Designing a nanobody against a TfoX N-terminal domain-containing protein

The target is a TfoX N-terminal domain-containing protein from Flavobacteriaceae.

Target sequence: MAASTDYLDFILDQLSNWKTIHYKRMFGCIGLYADDLMFGIVSKELLYFKVDESNKADYLAAGSEALKLFKNNSVVASFYEVPIEILEDANQVIAWAKVSLEIQKSKDKK

Starting nanobody binder, numbered sequentially along its chain: QVQLVESGGALVQPGGSLRLSCAASGFTVSKSVVRWYRQAPGKEREWVAYITGKTRFKSYEDSVKGRFTISRDDARNTVYLQMNSLKPEDTAVYYCAKRSYYGGRLGDPSWGQGTQVTVSS

Co-folded model of the target and the binder:
Amino acid sequence: MAASTDYLDFILDQLSNWKTIHYKRMFGCIGLYADDLMFGIVSKELLYFKVDESNKADYLAAGSEALKLFKNNSVVASFYEVPIEILEDANQVIAWAKVSLEIQKSKDKK
Amino acid sequence: QVQLVESGGALVQPGGSLRLSCAASGFTVSKSVVRWYRQAPGKEREWVAYITGKTRFKSYEDSVKGRFTISRDDARNTVYLQMNSLKPEDTAVYYCAKRSYYGGRLGDPSWGQGTQVTVSS
């Protein structure tokens, strides 16, 4: 299922005080970009952010699971669900997004 | 203490309507995400809908879109689920839930006791 336009607009509004966010629609999901780096994915009205060992504990403590794509539930181990309680709080979702962008920036330097 | 009390469940015929209520205490519904779940016999509990607090965003599981409407009455600190065009597949115990957020941590859900909805000819 493609993400709804209303959900995408909600996410962009919550991040609006942080950075200009670009997005790319793909079959089945949407990639979220800041500074030309993909830090997030939207799929089926769920938001996912980039995770590594530096931030995984926060996601696991919230009970978030890794992104599963397509009907065979292929796991995308480096993206985890952002709970709606975090997304609704603009300060919190921005804080989580900043860490995910920094993860991607550190990989881009290499 | 966070408490949630569901009510309004009943036996109805297919095509009928019900409105469920979730009376909340110990938190303010207009500042919190409140979710409805349901659990049919022998199945896992499944999410049905949520409403966010300040942002007032509403979302629905695909099988109920267009038939169910979540809403709230901030003065009564109560969340509602209006269920129309009910089907036998909607038969379940319905629960409302809220996760507590304190100390920078999102906690486990607080659940109500549930209210039984039975859709049968």

Every structure and outcome here is a computed prediction, and none has been confirmed by experiment.

Q: Do S32G, R35D, T52Q and G53P make this nanobody a better binder?

A: No, a far worse one by prediction. In the starting design, binder Arg35 forms a salt bridge with target Glu85, Thr52 rests against target Ile84 and Glu88, and the Gly53 backbone hydrogen-bonds to Glu88. The variant has no reliable placement on the target. Aspartate may repel Glu85, and proline cannot donate a backbone hydrogen bond, but neither swap is tested alone.

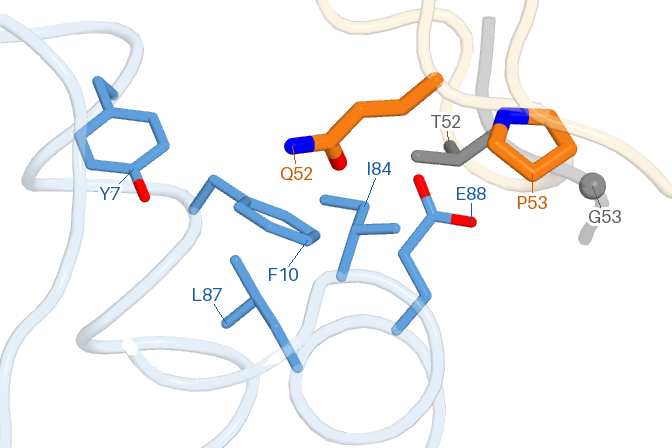
T52Q and G53P near target Tyr7, Phe10, Ile84 and Glu88, with old side chains gray, new ones orange and target residues blue. Dashes in these pictures mark polar contacts in a single prediction; the text counts only contacts that most of the models share.

Q: How do Y50L, K54E, F57M and L106D look for binding?

A: Poor; predicted binding deteriorates sharply. Binder Tyr50 originally lies against target Ile84, and Phe57 against target Asp6, Tyr7 and Phe10. The variant removes both rings and adds acids at positions that meet target Glu88 and Glu85. Lost packing and charge repulsion could each explain why it cannot be placed with confidence.

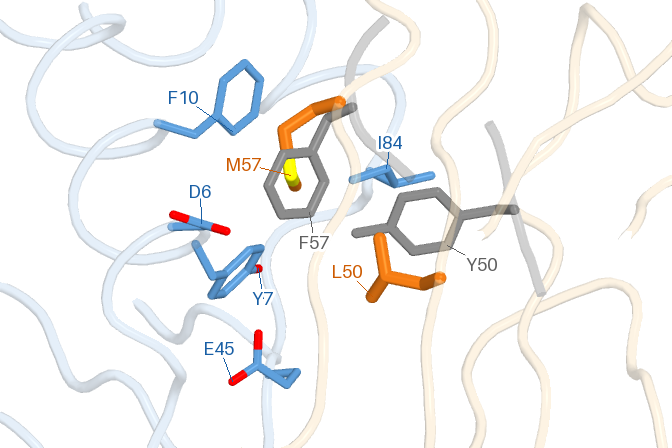
F57M and Y50L beside target Asp6, Tyr7, Phe10, Glu45 and Ile84.

Q: What consequence do R35K, Y50L and L106I have for binding to the target?

A: Modelled binding becomes much weaker, and no trustworthy complex emerges. Lysine keeps the charge of binder Arg35 but may not reproduce its salt bridge with target Glu85. Isoleucine branches earlier than binder Leu106, which fits against target Pro83 and Glu85. The ring touching target Ile84 goes too, so the cause remains open.

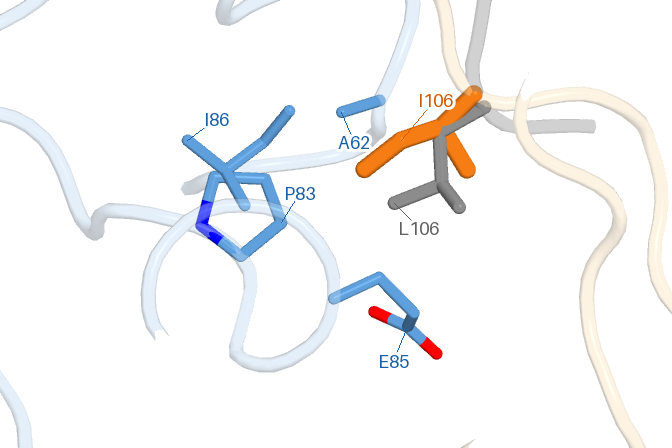
L106I with target Ala62, Pro83, Glu85 and Ile86.

Q: In which direction do R99K, Y101N and L106D push binding?

A: Steeply downward, in the prediction. Binder Arg99 hydrogen-bonds to the backbone of target Ala62 and leans on Glu85, whereas lysine only grazes them. Binder Asn101 loses the tyrosine's contact with target Ile86, and Asp106 loses the leucine's contact with target Pro83 and Glu85. The binder's CDR3 loop seems to need reach and nonpolar surface to hold this patch.

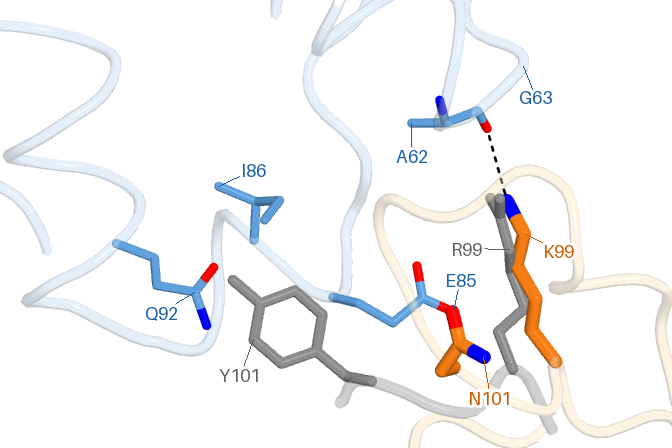
R99K and Y101N among target Ala62, Gly63, Glu85, Ile86 and Gln92.

Q: Do F57L, Y101K and L106W make a better binder?

A: No, the variant is predicted to be far worse, with no dependable binding position. Leucine offers less surface than binder Phe57 to target Tyr7 and Phe10, and lysine replaces the ring lying on target Ile86. Tryptophan may also be too bulky beside target Pro83, though the effects cannot be separated.

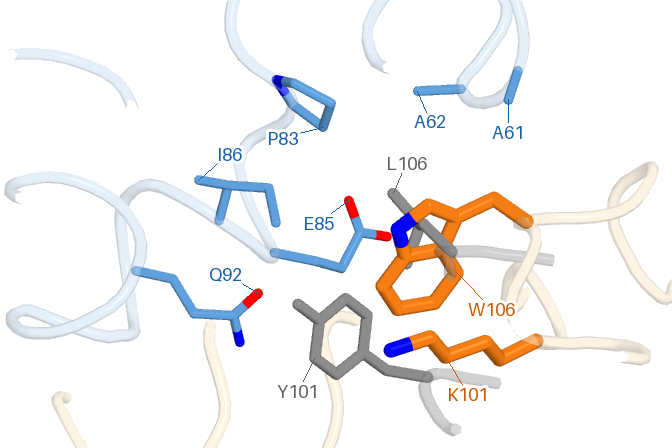
L106W and Y101K near target Ala62, Pro83, Glu85, Ile86 and Gln92.

Q: How does binding look with Y50R, F57T and L106W?

A: Poor; computed binding falls a long way. Arginine brings a charge to where binder Tyr50 meets the nonpolar target Ile84, and threonine is probably too small to cover target Tyr7 and Phe10 as phenylalanine does. These inferences rest on the old contacts, since the variant's own placement is uncertain.

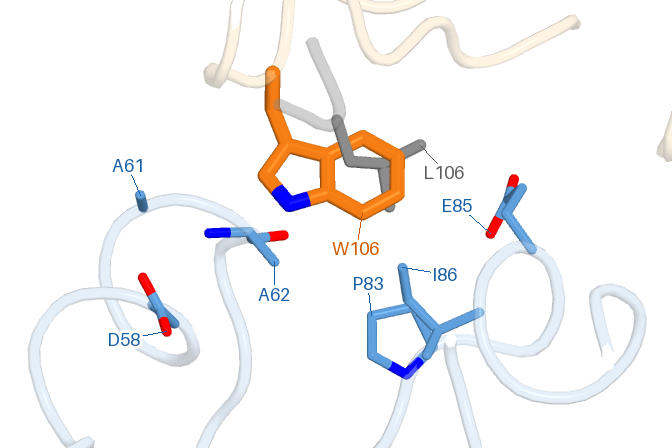
L106W, overlaid on the earlier design's pose, with target Asp58, Ala62, Pro83, Glu85 and Ile86.

Q: What do S32N, R56G and D108S do to binding?

A: Predicted binding becomes stronger, and this variant replaces the starting design as the running best. None of the original residues holds a steady contact with the target, and among their replacements only Asn32 brushes it, at Glu88. The gains appear elsewhere. Binder Thr55 adds a backbone hydrogen bond to target Glu88, while binder Tyr101 now lies against target Glu85 and hydrogen-bonds to Asp89. The swaps may let the loops settle more favorably, but no single one can take the credit.

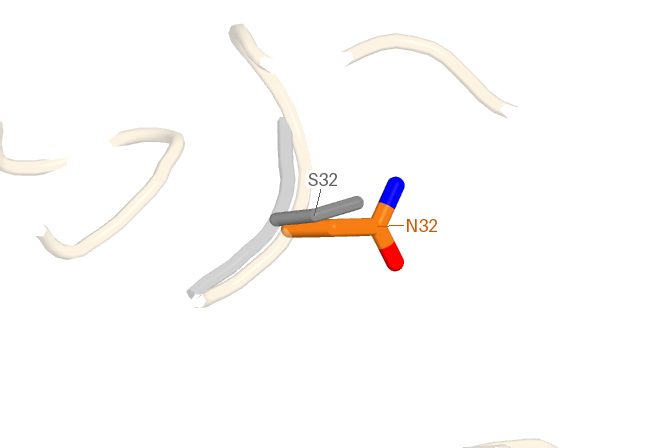
S32N, with no target residue close enough to be drawn.

Q: Which way do T55M, R99A and L106Q move binding?

A: Far downward, as modelled, leaving no convincing complex. Methionine lacks the hydroxyl of binder Thr55, a residue that hydrogen-bonds to target Glu88. Alanine cannot supply the bond from binder Arg99 to the target Ala62 backbone, and glutamine puts a polar group where leucine meets target Ala62 and Pro83. Any of these might contribute.

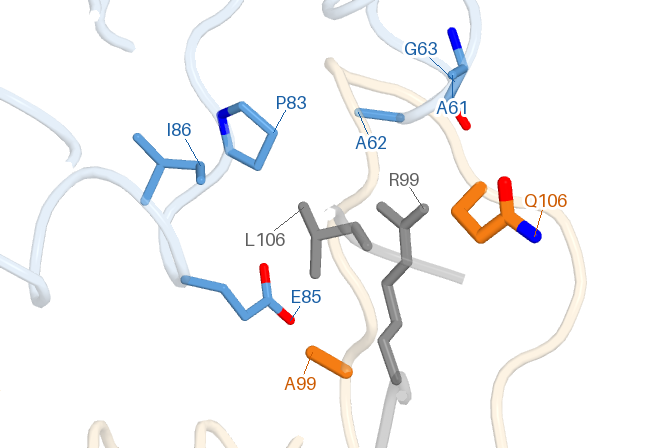
L106Q and R99A, laid onto the earlier design's pose, near target Ala62, Gly63, Pro83 and Glu85.

Q: Is the nanobody a better binder with T52W, K54H and F57Y?

A: No, it is expected to be much worse, and its position on the target is unresolved. The small binder Thr52 sits against target Ile84 and Glu88, where tryptophan plausibly cannot fit. F57Y adds only a hydroxyl, and binder Lys54 bonds to Glu88 through its backbone, but whether those two swaps are tolerable alone is unknown.

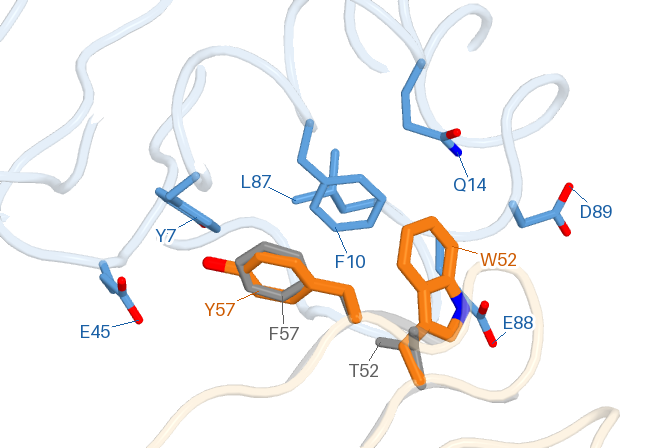
T52W and F57Y, set on the earlier design's pose, with target Tyr7, Phe10, Glu88 and Asp89.

Q: How do S59G, Y101V and L106K look for binding?

A: Poor; binding deteriorates greatly in the prediction, with no clear docking position. Glycine removes the hydroxyl of binder Ser59, a hydrogen-bond partner of target Glu45, and valine cannot replace the bond from binder Tyr101 to target Asp89. Lysine might seem suited to the nearby target Glu85, but any attraction fails to rescue this combination.

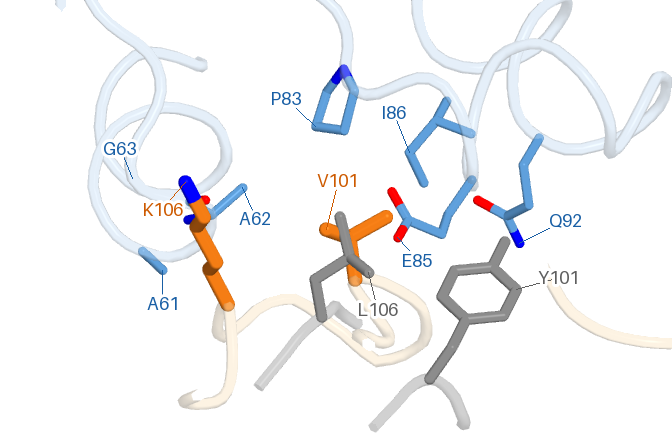
Y101V and L106K, overlaid on the earlier design's pose, beside target Ala62, Pro83, Glu85 and Ile86.

Q: What consequence do V33F, R35P, F57R and R99W have for binding?

A: Computed binding becomes far weaker, and the variant cannot be placed reliably. Binder Val33 nestles against target Ile84, Glu85 and Glu88, where phenylalanine may crowd. Proline rules out the salt bridge to Glu85 and could distort the binder's strand. The ring on target Phe10 and the arginine reaching target Ala62 disappear as well.

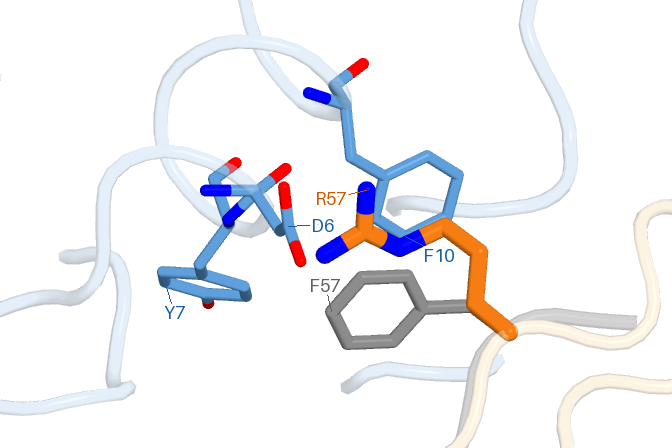
F57R, laid onto the earlier design's pose, with target Asp6, Tyr7 and Phe10.

Q: In which direction do G53V, T55Y, F57E and L106I push binding?

A: Sharply downward by prediction, with no credible arrangement of the pair. Binder Gly53 and Thr55 both hydrogen-bond to target Glu88, and larger side chains may keep their loop from approaching it. Glutamate also replaces binder Phe57 next to target Asp6, probably trading aromatic packing for repulsion.

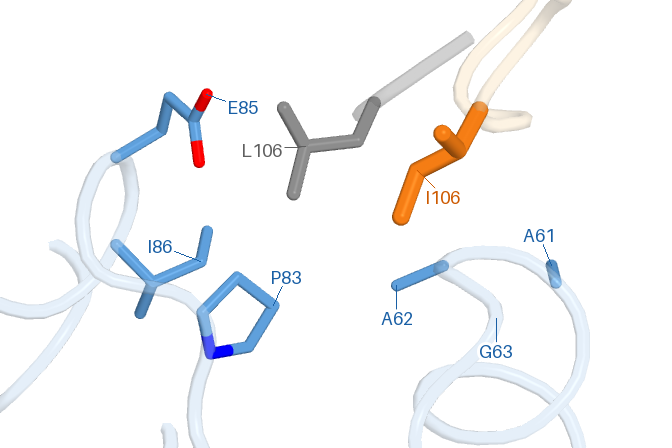
L106I, set on the earlier design's pose, near target Ala62, Pro83, Glu85 and Ile86.

Q: Do T28A, V34I, L106F and P109I make this nanobody a better binder?

A: Yes, they are predicted to, and the variant becomes the running best. Binder Phe106 keeps the leucine's contacts with target Ala62, Pro83 and Glu85 and extends to Ile86. A flat ring plausibly covers this largely nonpolar patch more fully. The other three positions make no steady target contact before or after, but they could help by shaping the binder, so the gain belongs to the set.

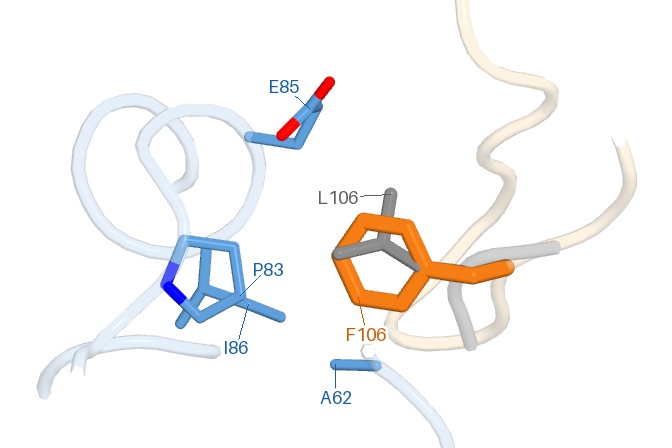
L106F with target Ala62, Pro83, Glu85 and Ile86.

Q: How does binding look with V33K, T55R, Y101K and F106W?

A: Poor; modelled binding drops heavily, and the complex is uncertain. Positive charges might be expected to suit target Glu85, Glu88 and Asp89, but here they replace binder Val33, Thr55 and Tyr101, which already pack or hydrogen-bond there. Fit may matter more than charge, although tryptophan's extra bulk could also be responsible.

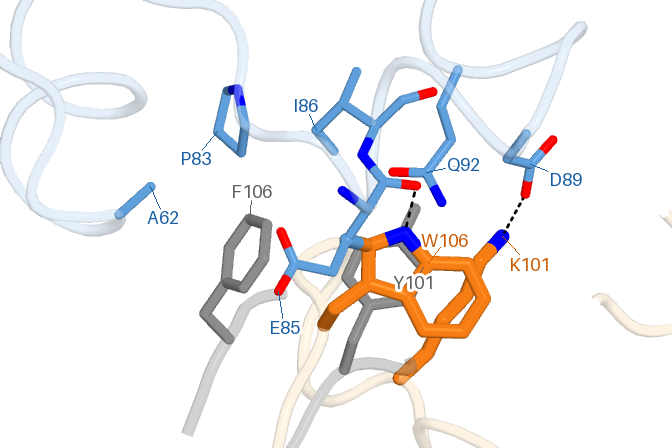
F106W and Y101K among target Ala62, Pro83, Glu85, Ile86 and Asp89.

Q: What effect do F106L, S108D and I109D have on binding?

A: Predicted binding becomes weaker, so the running best stands. Back as leucine, binder residue 106 still meets target Ala62, Pro83 and Glu85 but loses Ile86, while binder Arg99 gains packing against Glu85. This fits a benefit from the phenylalanine ring. However, the new aspartates, though without steady target contacts, add negative charge to a binder facing an acidic surface and may share the blame.

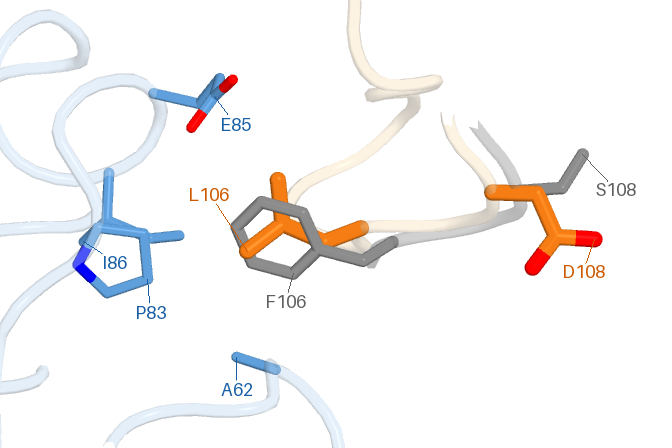
F106L and S108D, shown with target Ala62, Pro83, Glu85 and Ile86.

Q: Which way do T52Y, F57T and R99N push binding?

A: Far downward, as computed, with no well-defined placement. Tyrosine may overfill the space binder Thr52 occupies by target Ile84 and Glu88. The other swaps shorten side chains, probably uncovering target Tyr7 and Phe10 and leaving the target Ala62 backbone out of reach.

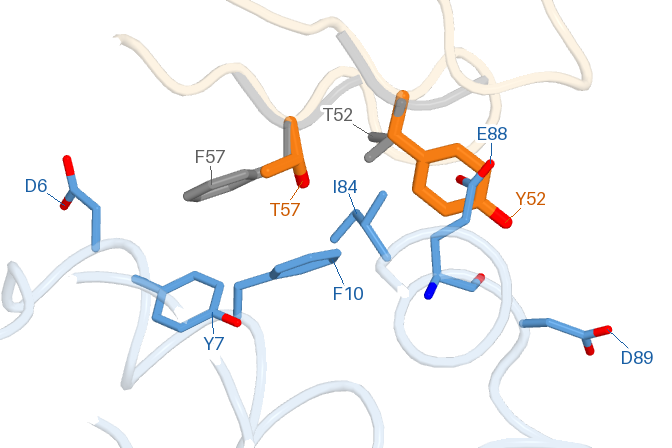
T52Y and F57T, overlaid on the earlier design's pose, near target Tyr7, Phe10, Ile84 and Glu88.

Q: Do T55M, F57I and G104Y make a better binder?

A: No, a much worse one in the prediction, and its binding position is doubtful. The binder gives up the Thr55 hydroxyl near target Glu88 and the Phe57 ring on target Tyr7 and Phe10. Binder Gly104 only skims target Ile86, Asp89 and Gln92, but a light touch need not mean there is room for tyrosine.

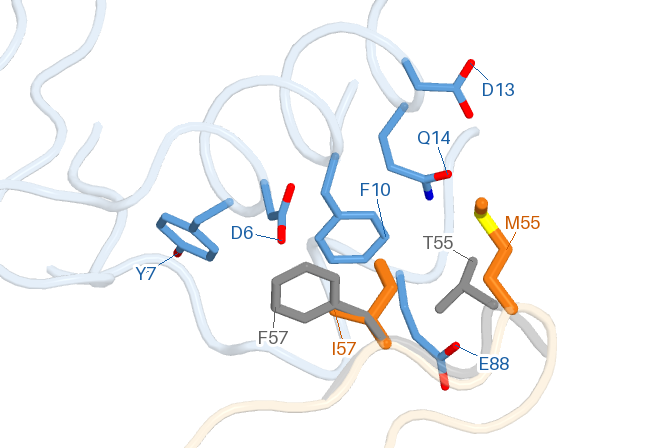
T55M and F57I, laid onto the earlier design's pose, with target Asp6, Tyr7, Phe10 and Glu88.

The overall best design carries S32N, R56G and D108S together with T28A, V34I, L106F and P109I. It is predicted to bind far better than the start, through a confidently modelled interface.

Final sequence: QVQLVESGGALVQPGGSLRLSCAASGFAVSKNVIRWYRQAPGKEREWVAYITGKTGFKSYEDSVKGRFTISRDDARNTVYLQMNSLKPEDTAVYYCAKRSYYGGRFGSISWGQGTQVTVSS

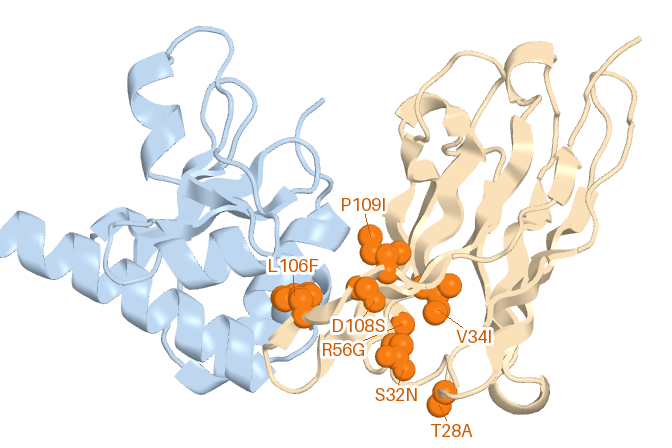
The whole final complex, with the target pale blue, the binder pale orange and side chains that differ from the start as orange spheres.

Q: What does this target want from a binder?

A: The predictions favor a close fit around the target's stretch from Pro83 to Asp89. On the binder, that means compact Val33 and Thr52 and aromatic Tyr50 against target Ile84, with Arg35 paired to target Glu85. The backbones of binder Gly53, Lys54 and Thr55, helped by the threonine hydroxyl, hold target Glu88.

To one side, the favored binder has Phe57 on target Asp6, Tyr7 and Phe10, and a small hydrogen-bonding Ser59 at target Glu45. In CDR3, the long Arg99 reaches the target Ala62 backbone, Tyr101 offers a ring to target Ile86 and a hydrogen bond to Asp89, and Phe106 covers target Ala62, Pro83, Glu85 and Ile86.

The predictions disfavor variants that put bulk at binder positions 33, 52, 53 or 55, replace Arg35, Arg99, Tyr50, Phe57 or Tyr101, or bring charge or tryptophan to 106. Because swaps always come in groups, these warnings are inferences about each position. Both predicted gains keep the existing contacts and mostly change residues outside the interface.